# Design review: a nanobody against a bacterial DUF1840 protein

The starting design is a 124-residue nanobody that sets all three CDR loops against a bacterial DUF1840 domain-containing protein. Every structure and effect on binding here is a computed estimate, not a measurement.

Target sequence: MITFKSKVSGDINYHTKVGLALLTMMGRDHKVPSAMYANDIPAALSRLQLELAKAAEAAAEDATAAAEQQEKASQAESQRSNNEEEKTDPISLTVRAEPLLKLLQQAQQANVGLMWE

Starting design: EVQLVESGGGLVQPGGSLRLSCAASGFKSILLIVIGWVRRAPGKGEELVARLDPLYDRTSYADSVKGRFTISADISKNTAYLQMNSLRVEDTAVYYCARLRKNGNFSVLNVQYWGQGTLVTVSS

In silico complex, binder last:
């Protein structure tokens, strides 16, 4: 678990890999515990928003390309669907990121930092 | 933007084991991509043998390698691995680390980027 903490909000918990992915999108390394000073929050928020927008755009492009590739897959991979290990994707990272986005926005407004552990 | 570099190929006898590595370079973590291993045997087409979504720990394998191959990732090293056990002569191929479309099915047609490839030869 990675828990983001700030004076402006209650704690926000993420599964470790989700938390690390969000840190990457904010331009941070994966050191835990760590912290962010108030004056670094505007840049981190902007980077997170940009990276989430890029991910959403890529997902839309992937859905289009996957539909176009489906016919070739049925010939190349056999009758497939014997791959019982394939799972549907869960809730998107954009949706999971909303609490952290709100925390960063509140911390920016209050000019306070945050930390995570 | 992301470069994928495979290593660990070589000559091994049937029944042996080998671990391939795929180092991802660039500024982004492999947590943000779906990784696969594709192989191309002499005179044959491409076969997707393993798929990993490391963010959700989701794996899939081709029936030809189930139970013998294991895909994994070390996030701190930004590196994915393919552990190949109980190798057979028919596993001889050039193995490519690949980035796959996130929302695609288990198909080589969902490969977005290919690595350079590493040769695995299984022979007695």
């Amino acid at each position: 678990m990675i828990t983001f903490k700030s004076k402006v909000s209650g704690d926000i918990n993420y599964h470790t890999k989700v938390g690390l992915a969000l840190l990457t999108m904010m331009g941070r390394d994966h050191k835990v515990p760590s912290a962010m000073y108030a004056n670094d929050i505007p840049a981190a928020l902007s980077r997170l928003q940009l990276e989430l927008a890029k991910a959403a755009e890529a997902a839309a492009e992937d859905a289009t390309a996957a539909a176009e590739q489906q016919e070739k897959a049925s010939q190349a991979e056999s009758q497939r669907s014997n791959n019982e290990e394939e799972k549907t994707d869960p809730i998107s990272l954009t949706v999971r990121a909303e609490p952290l986005l709100k925390l960063l926005q509140q911390a920016q407004q209050a000019n306070v930092g945050l930390m995570w552990e | 933007e992301v470069q994928l570099v495979e290593s660990g190929g070589g000559l091994v006898q049937p029944g042996g084991s080998l671990r391939l590595s795929c180092a991802a370079s660039g500024f982004k973590s492999i947590l943000l991509i779906v990784i696969g291993w594709v192989r191309r045997a002499p005179g044959k087409g491409e076969e997707l043998v393993a798929r990993l979504d490391p963010l959700y720990d989701r794996t899939s394998y081709a029936d030809s390698v189930k139970g013998r191959f294991t895909i994994s990732a070390d996030i701190s090293k930004n590196t994915a691995y393919l552990q190949m056990n109980s190798l057979r002569v028919e596993d001889t191929a050039v193995y490519y680390c690949a980035r796959l479309r996130k929302n695609g099915n288990f198909s080589v047609l969902n490969v977005q980027y290919w690595g350079q490839g590493t040769l695995v030869t299984v022979s007695s």

Numbering runs sequentially along each chain, not by an antibody scheme. In CDR1, Ser29, Leu31 and Leu32 lie on the target helix that carries Lys17 through Met25, and Lys28 forms a salt bridge with target Glu51. In CDR2, Pro54, Leu55 and Asp57 gather around target Lys17, while Tyr56 meets a target loop at Pro90 and Ile91. In CDR3, Arg101, Lys102 and Gln112 converge on target Asp62.

## Step 1: proline in place of Phe27, tyrosine in place of Arg58

Modelling places this pair below the starting design. Binder Phe27 has no stable target contact, and Arg58 only grazes target Lys87, Asp89 and Pro90, yet the variant finds no reliable docked position. Proline may distort CDR1, or the arginine's charge may be missed near an acidic loop; the two effects cannot be separated. Neither mutation is kept.

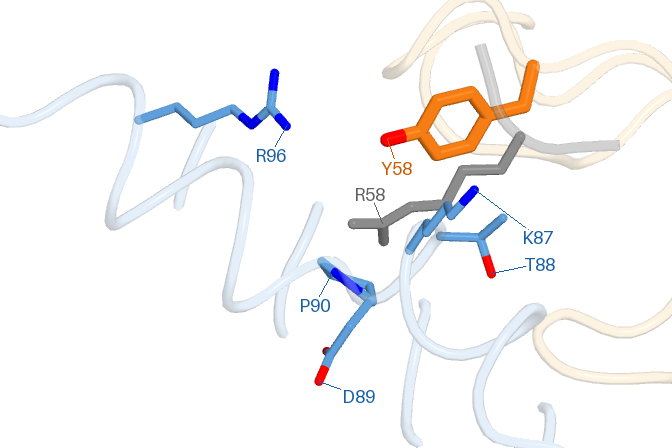
Tyrosine in place of binder Arg58, with the old side chain gray, the new one orange, and target residues including Lys87, Asp89 and Pro90 blue. Dashes in these pictures mark polar contacts in a single prediction; the discussion ignores those that don't recur across predictions.

## Step 2: isoleucine in place of Asn103

This mutation is predicted to make the nanobody bind more tightly than the starting design. The CDR3 asparagine only brushes target Ala59 and Asp89, whereas isoleucine rests against target Asp62 and Lys87. Even charged residues offer carbon surface, and a branched hydrophobic side chain probably covers it better. Ile103 is carried forward.

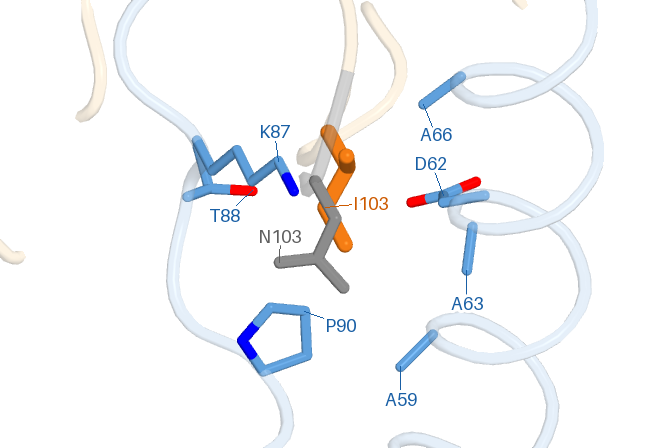
Isoleucine in place of binder Asn103, near target Ala59, Asp62 and Lys87.

## Step 3: leucine in place of Lys28

Once this leucine is introduced, the predicted interaction weakens sharply relative to the best design so far. Binder Lys28 pairs with target Glu51, although it also lies near the like charge of target Lys54. Leucine can make no salt bridge, and the complex is no longer placed with confidence. The bridge may help steady this particular version of the binder, so Lys28 stays.

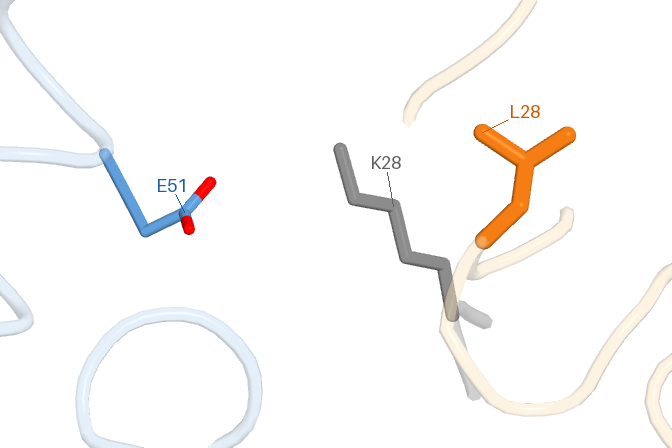
Leucine in place of binder Lys28, with target Glu51.

## Step 4: glutamine in place of Pro54, tryptophan in place of Phe106

This pair is predicted to be roughly neutral for affinity. Glutamine preserves the backbone hydrogen bond from binder position 54 to target Lys17, while tryptophan gives up the phenylalanine's contact with target Glu85. Elsewhere, binder Ile75 reaches target Lys17, and binder Lys28 meets target Thr24 while trading one positive target neighbour, Lys54, for another, Arg47. Gains and losses may cancel, and the pair is not adopted.

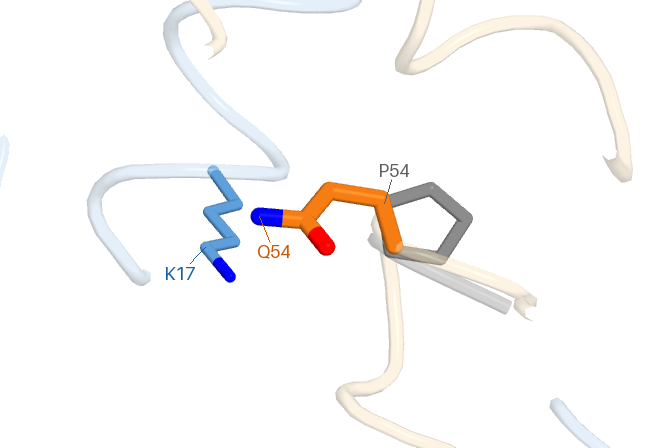
Glutamine in place of binder Pro54, with target Lys17.

## Step 5: lysine in place of Leu109

Computed binding strength for this variant seems level with the best design so far. Leucine and lysine both just skim target Gln69, which suggests that this side chain is too peripheral for the added charge to matter. Leu109 remains.

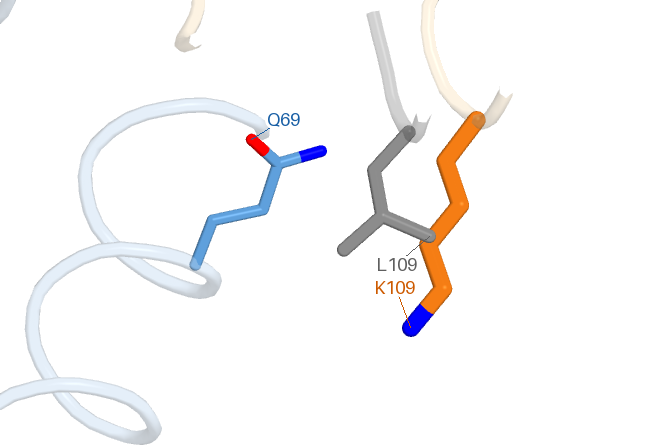
Lysine in place of binder Leu109, with target Gln69.

## Step 6: threonine in place of Leu31, asparagine in place of Arg101

In the prediction, this pair underperforms the best design so far by a wide margin. Binder Leu31 lies against target Lys17 and Leu20, and binder Arg101 runs along target Asp62 and Ala65, forming a salt bridge with the aspartate. The variant has no dependable binding arrangement. Threonine offers less hydrophobic surface and asparagine lacks arginine's reach and charge, so either could be responsible. Both are dropped.

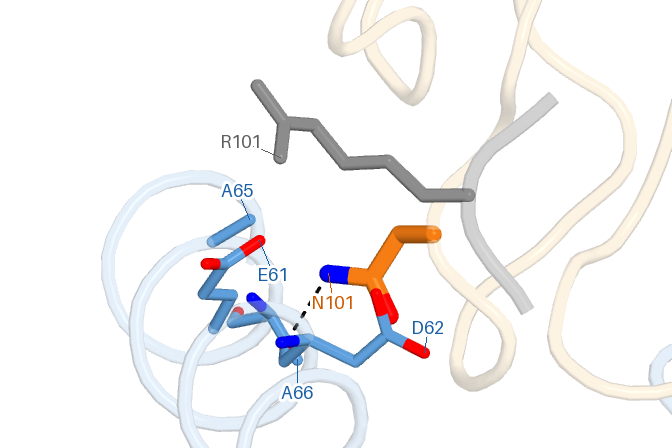
Asparagine in place of binder Arg101, near target Glu61, Asp62, Ala65 and Ala66.

## Step 7: proline in place of Gly104

Modelling puts this mutation far above the best design so far. Glycine makes only glancing contact with target Ala66, Gln69, Glu85 and Glu86, and proline does no more with target Asp89. The gains appear next door: binder Ile103 now presses on target Ala66, and binder Asn105 hydrogen-bonds to target Gln69. Proline restricts a backbone that glycine leaves flexible, and it probably holds CDR3 in a shape that suits this helix. Pro104 is carried forward.

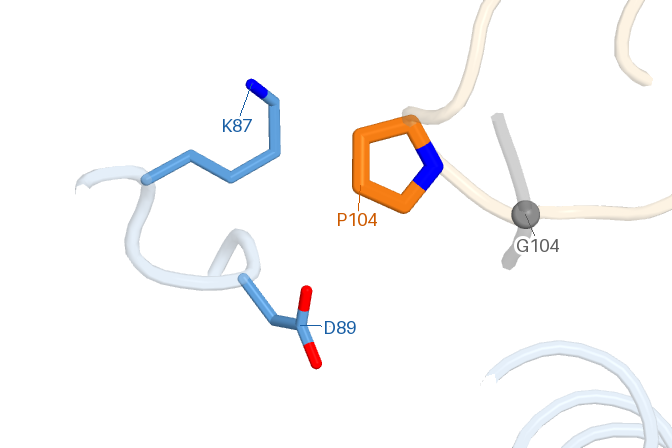
Proline in place of binder Gly104, with the old binder laid onto the new pose beside target Lys87 and Asp89.

## Step 8: aspartate in place of Leu32

This mutation is expected to leave the nanobody a much weaker binder than the best design so far. Leucine covers target Ala21, Thr24 and Met25, a largely nonpolar helix face, and with aspartate no convincing complex emerges. The likely cost is lost packing, together with a charge that would have to shed water without finding a partner. Leu32 stays.

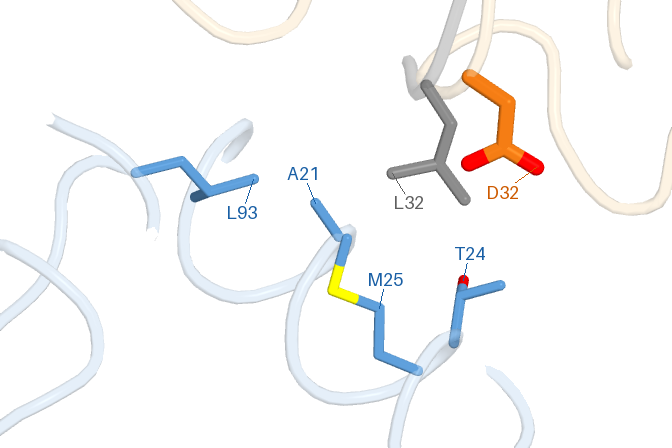
Aspartate in place of binder Leu32, near target Ala21, Thr24, Met25 and Leu93.

## Step 9: leucine in place of Lys28, aspartate in place of Pro54

With both mutations introduced, the modelled interaction strengthens. Binder Leu28 gives up the salt bridge to target Glu51 and finds no lasting contact. Binder Asp54 keeps the backbone hydrogen bond to target Lys17 and adds a salt bridge to it, and the binder's framework Ile75 settles against the same lysine.

The new charge pair is a plausible source of the gain, since leucine alone fares badly in step 3. However, aspartate is not tested alone, and the binder now has Pro104, which may make Lys28 easier to lose. Both mutations are carried forward.

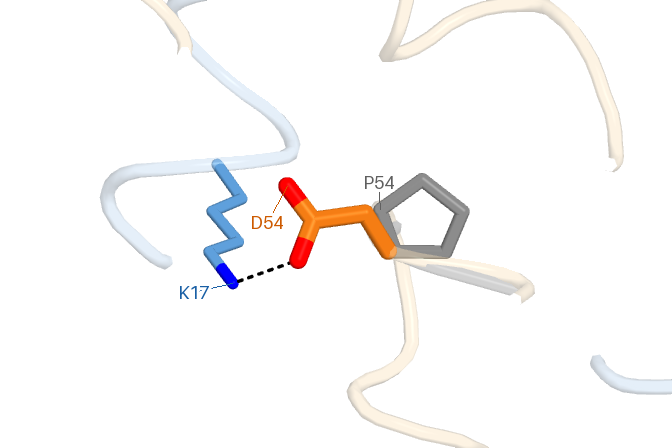
Aspartate in place of binder Pro54, with target Lys17.

## Step 10: glutamine in place of Asn110

The prediction marks this mutation as strongly affinity-reducing. Asparagine hydrogen-bonds to target Gln69, whereas glutamine, one methylene longer, merely grazes target Ala65. Binder Val108 gains contact with target Gln69, but binder Arg101 and Ile103 both lose their packing against target Asp62, and Ile103 also leaves target Ala65. The extra length appears to unsettle the fit of CDR3 well beyond one bond. Asn110 is retained.

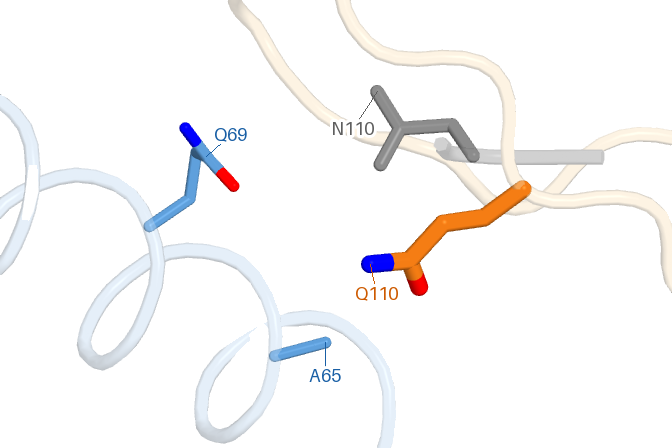
Glutamine in place of binder Asn110, with target Ala65 and Gln69.

## Step 11: isoleucine in place of Tyr56, lysine in place of Arg101

Predicted binding for this variant is far weaker than for the best design so far. Tyrosine lies on target Pro90 and hydrogen-bonds to the backbone of target Ile91; isoleucine does neither, and binder Leu55 loses target Val18. Lysine keeps the positive charge but scarcely reaches target Asp62 and Ala65, losing the arginine's salt bridge. Two patches suffer at once, so the blame cannot be apportioned. The pair is discarded.

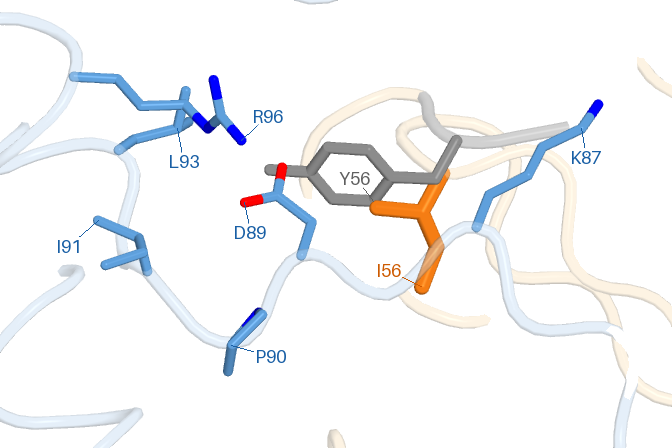
Isoleucine in place of binder Tyr56, near target Pro90, Ile91 and Arg96.

## Step 12: histidine in place of Tyr56, valine in place of Ile103

As modelled, this pair trails the best design so far. Histidine keeps a ring on target Pro90 but lacks the hydrogen bond to target Ile91. Valine, one carbon smaller than isoleucine, holds target Asp62 and Ala66 but loses Ala65. Either mutation could account for the decline, which comes despite a new backbone hydrogen bond between binder Leu109 and target Gln69. Neither is kept.

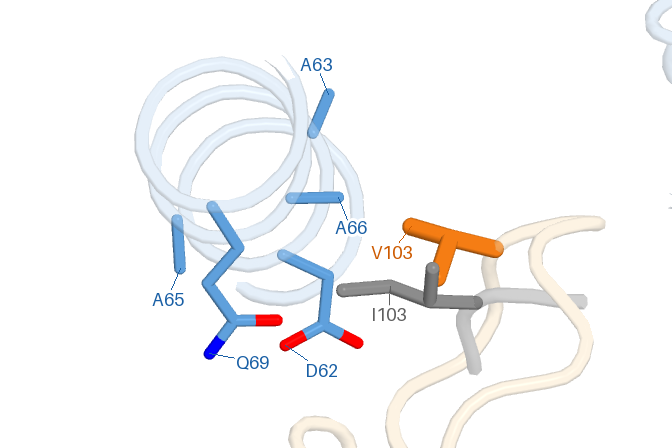
Valine in place of binder Ile103, near target Asp62, Ala65 and Ala66.

## Step 13: valine in place of Ile103, leucine in place of Asn105

Modelling ranks this pair below the best design so far. Valine again loses target Ala65. Leucine exchanges the asparagine's hydrogen bond to target Gln69 for contact with target Gln70, while binder Leu109 gains packing and a backbone hydrogen bond at target Gln69. Valine is common to this setback and the previous one, which is suggestive but does not isolate it. Both mutations are set aside.

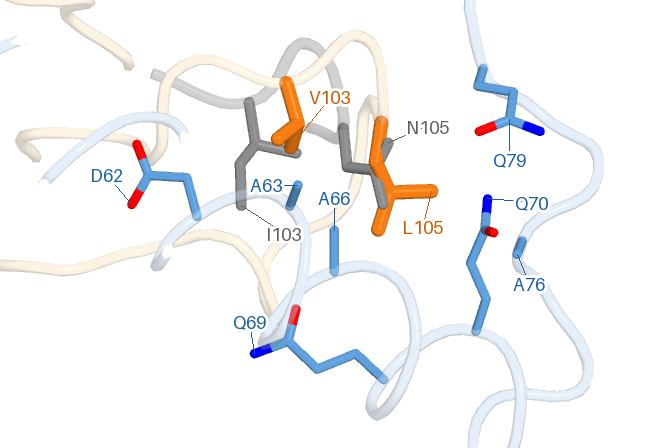
Valine in place of binder Ile103 and leucine in place of Asn105, near target Asp62, Ala66, Gln69 and Gln70.

## Step 14: asparagine in place of Ile103

Restoring the original residue is predicted to loosen binding relative to the best design so far. Isoleucine spans target Asp62, Ala65 and Ala66, while asparagine retains only Ala66. This single mutation supports the inference that the alanine-rich patch prefers hydrophobic cover. Ile103 stays.

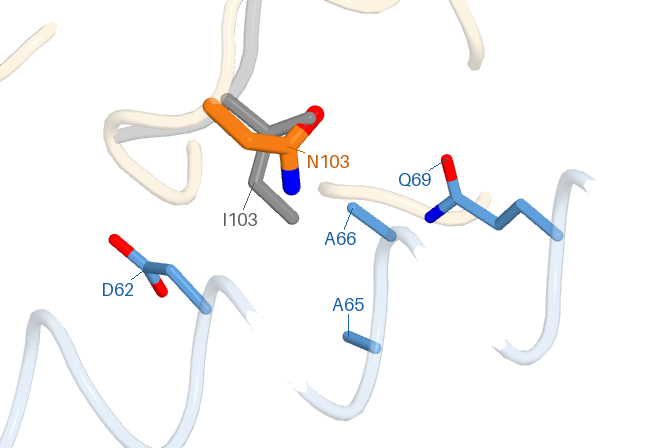
Asparagine in place of binder Ile103, near target Asp62, Ala65, Ala66 and Gln69.

## Step 15: serine in place of Ile103

Once serine is introduced, the computed interaction weakens greatly. Of the isoleucine's contacts, only a faint touch on target Ala66 survives, and binder Asn110 loses its hydrogen bond to target Gln69. A side chain this small and polar probably leaves the patch uncovered and the surrounding loop less supported. Serine is not kept.

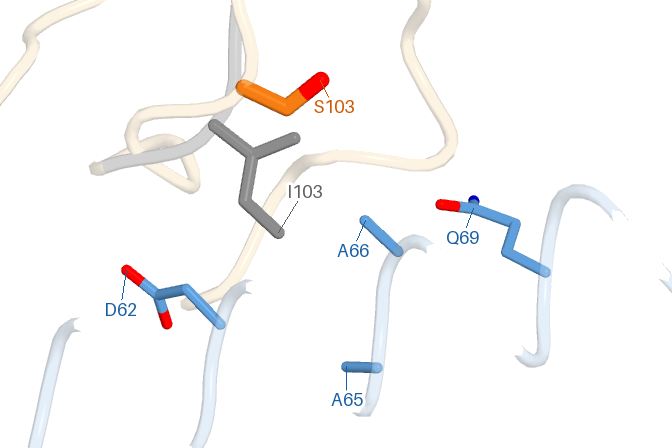
Serine in place of binder Ile103, near target Asp62, Ala65, Ala66 and Gln69.

## Step 16: phenylalanine in place of Tyr56, leucine in place of Phe106

This pair is predicted to enhance affinity over the best design so far. Binder Phe56 gives up the hydrogen bond to target Ile91 but stays on target Pro90 and adds contact with target Arg96, so the tyrosine hydroxyl appears dispensable. Neither residue at binder position 106 makes a persistent target contact. The visible change is at position 56, though an indirect contribution from Leu106 cannot be excluded. Both mutations are kept.

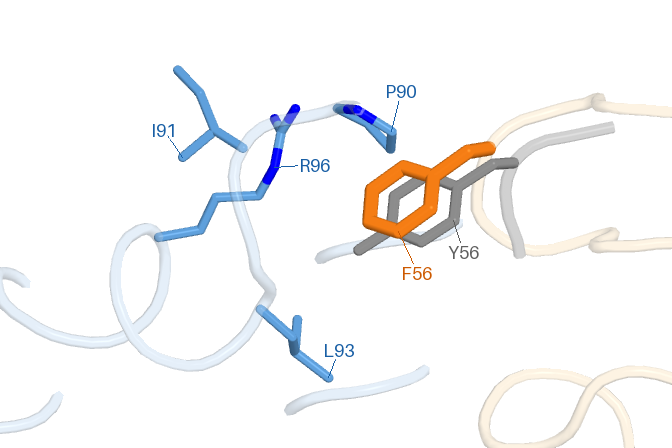
Phenylalanine in place of binder Tyr56, near target Pro90, Ile91, Leu93 and Arg96.

## The resulting design

The best design overall is the one from step 16, carrying Leu28, Asp54, Phe56, Ile103, Pro104 and Leu106. Its predicted binding is far better than that of the starting design, and its interface is modelled with confidence.

Final design: EVQLVESGGGLVQPGGSLRLSCAASGFLSILLIVIGWVRRAPGKGEELVARLDDLFDRTSYADSVKGRFTISADISKNTAYLQMNSLRVEDTAVYYCARLRKIPNLSVLNVQYWGQGTLVTVSS

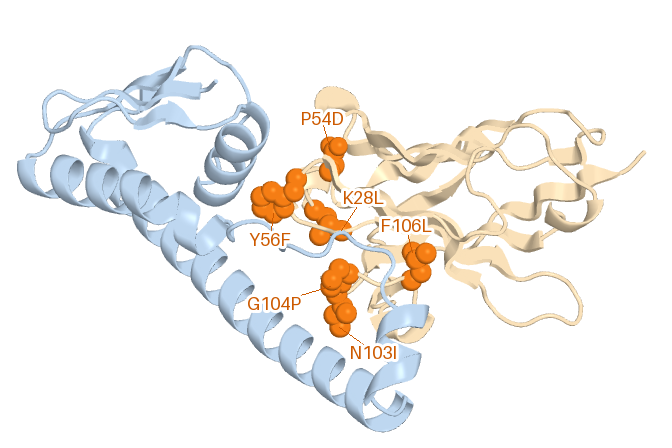
The whole final complex, with the target pale blue, the binder pale orange, and side chains that differ from the start as orange spheres.

## What this target wants from a binder

On the target helix from Lys17 to Met25, the predictions favor hydrophobic cover from binder Leu31, Leu32 and Leu55, with binder Asp54 and Asp57 pairing with target Lys17 and framework Ile75 alongside. At target Pro90 they favor an aromatic ring at binder position 56, with phenylalanine in the best combination. Binder Arg58 also rests on that proline and hydrogen-bonds to the backbone of target Thr88.

Along the target helix from Asp62 to Gln69, they favor arginine at binder position 101 for the salt bridge, isoleucine at 103 to cover the alanines, and proline at 104, probably to shape the loop. Asparagines at binder positions 105 and 110 supply hydrogen bonds to target Gln69.

The predictions argue against a negative charge at binder position 32, small or polar residues at 103, and a longer amide at 110. Replacing binder Arg101 or Leu31 also looks risky, although that evidence comes only from paired mutations. Losing binder Lys28 is costly in one setting and tolerated in another, so it needs checking in each new design.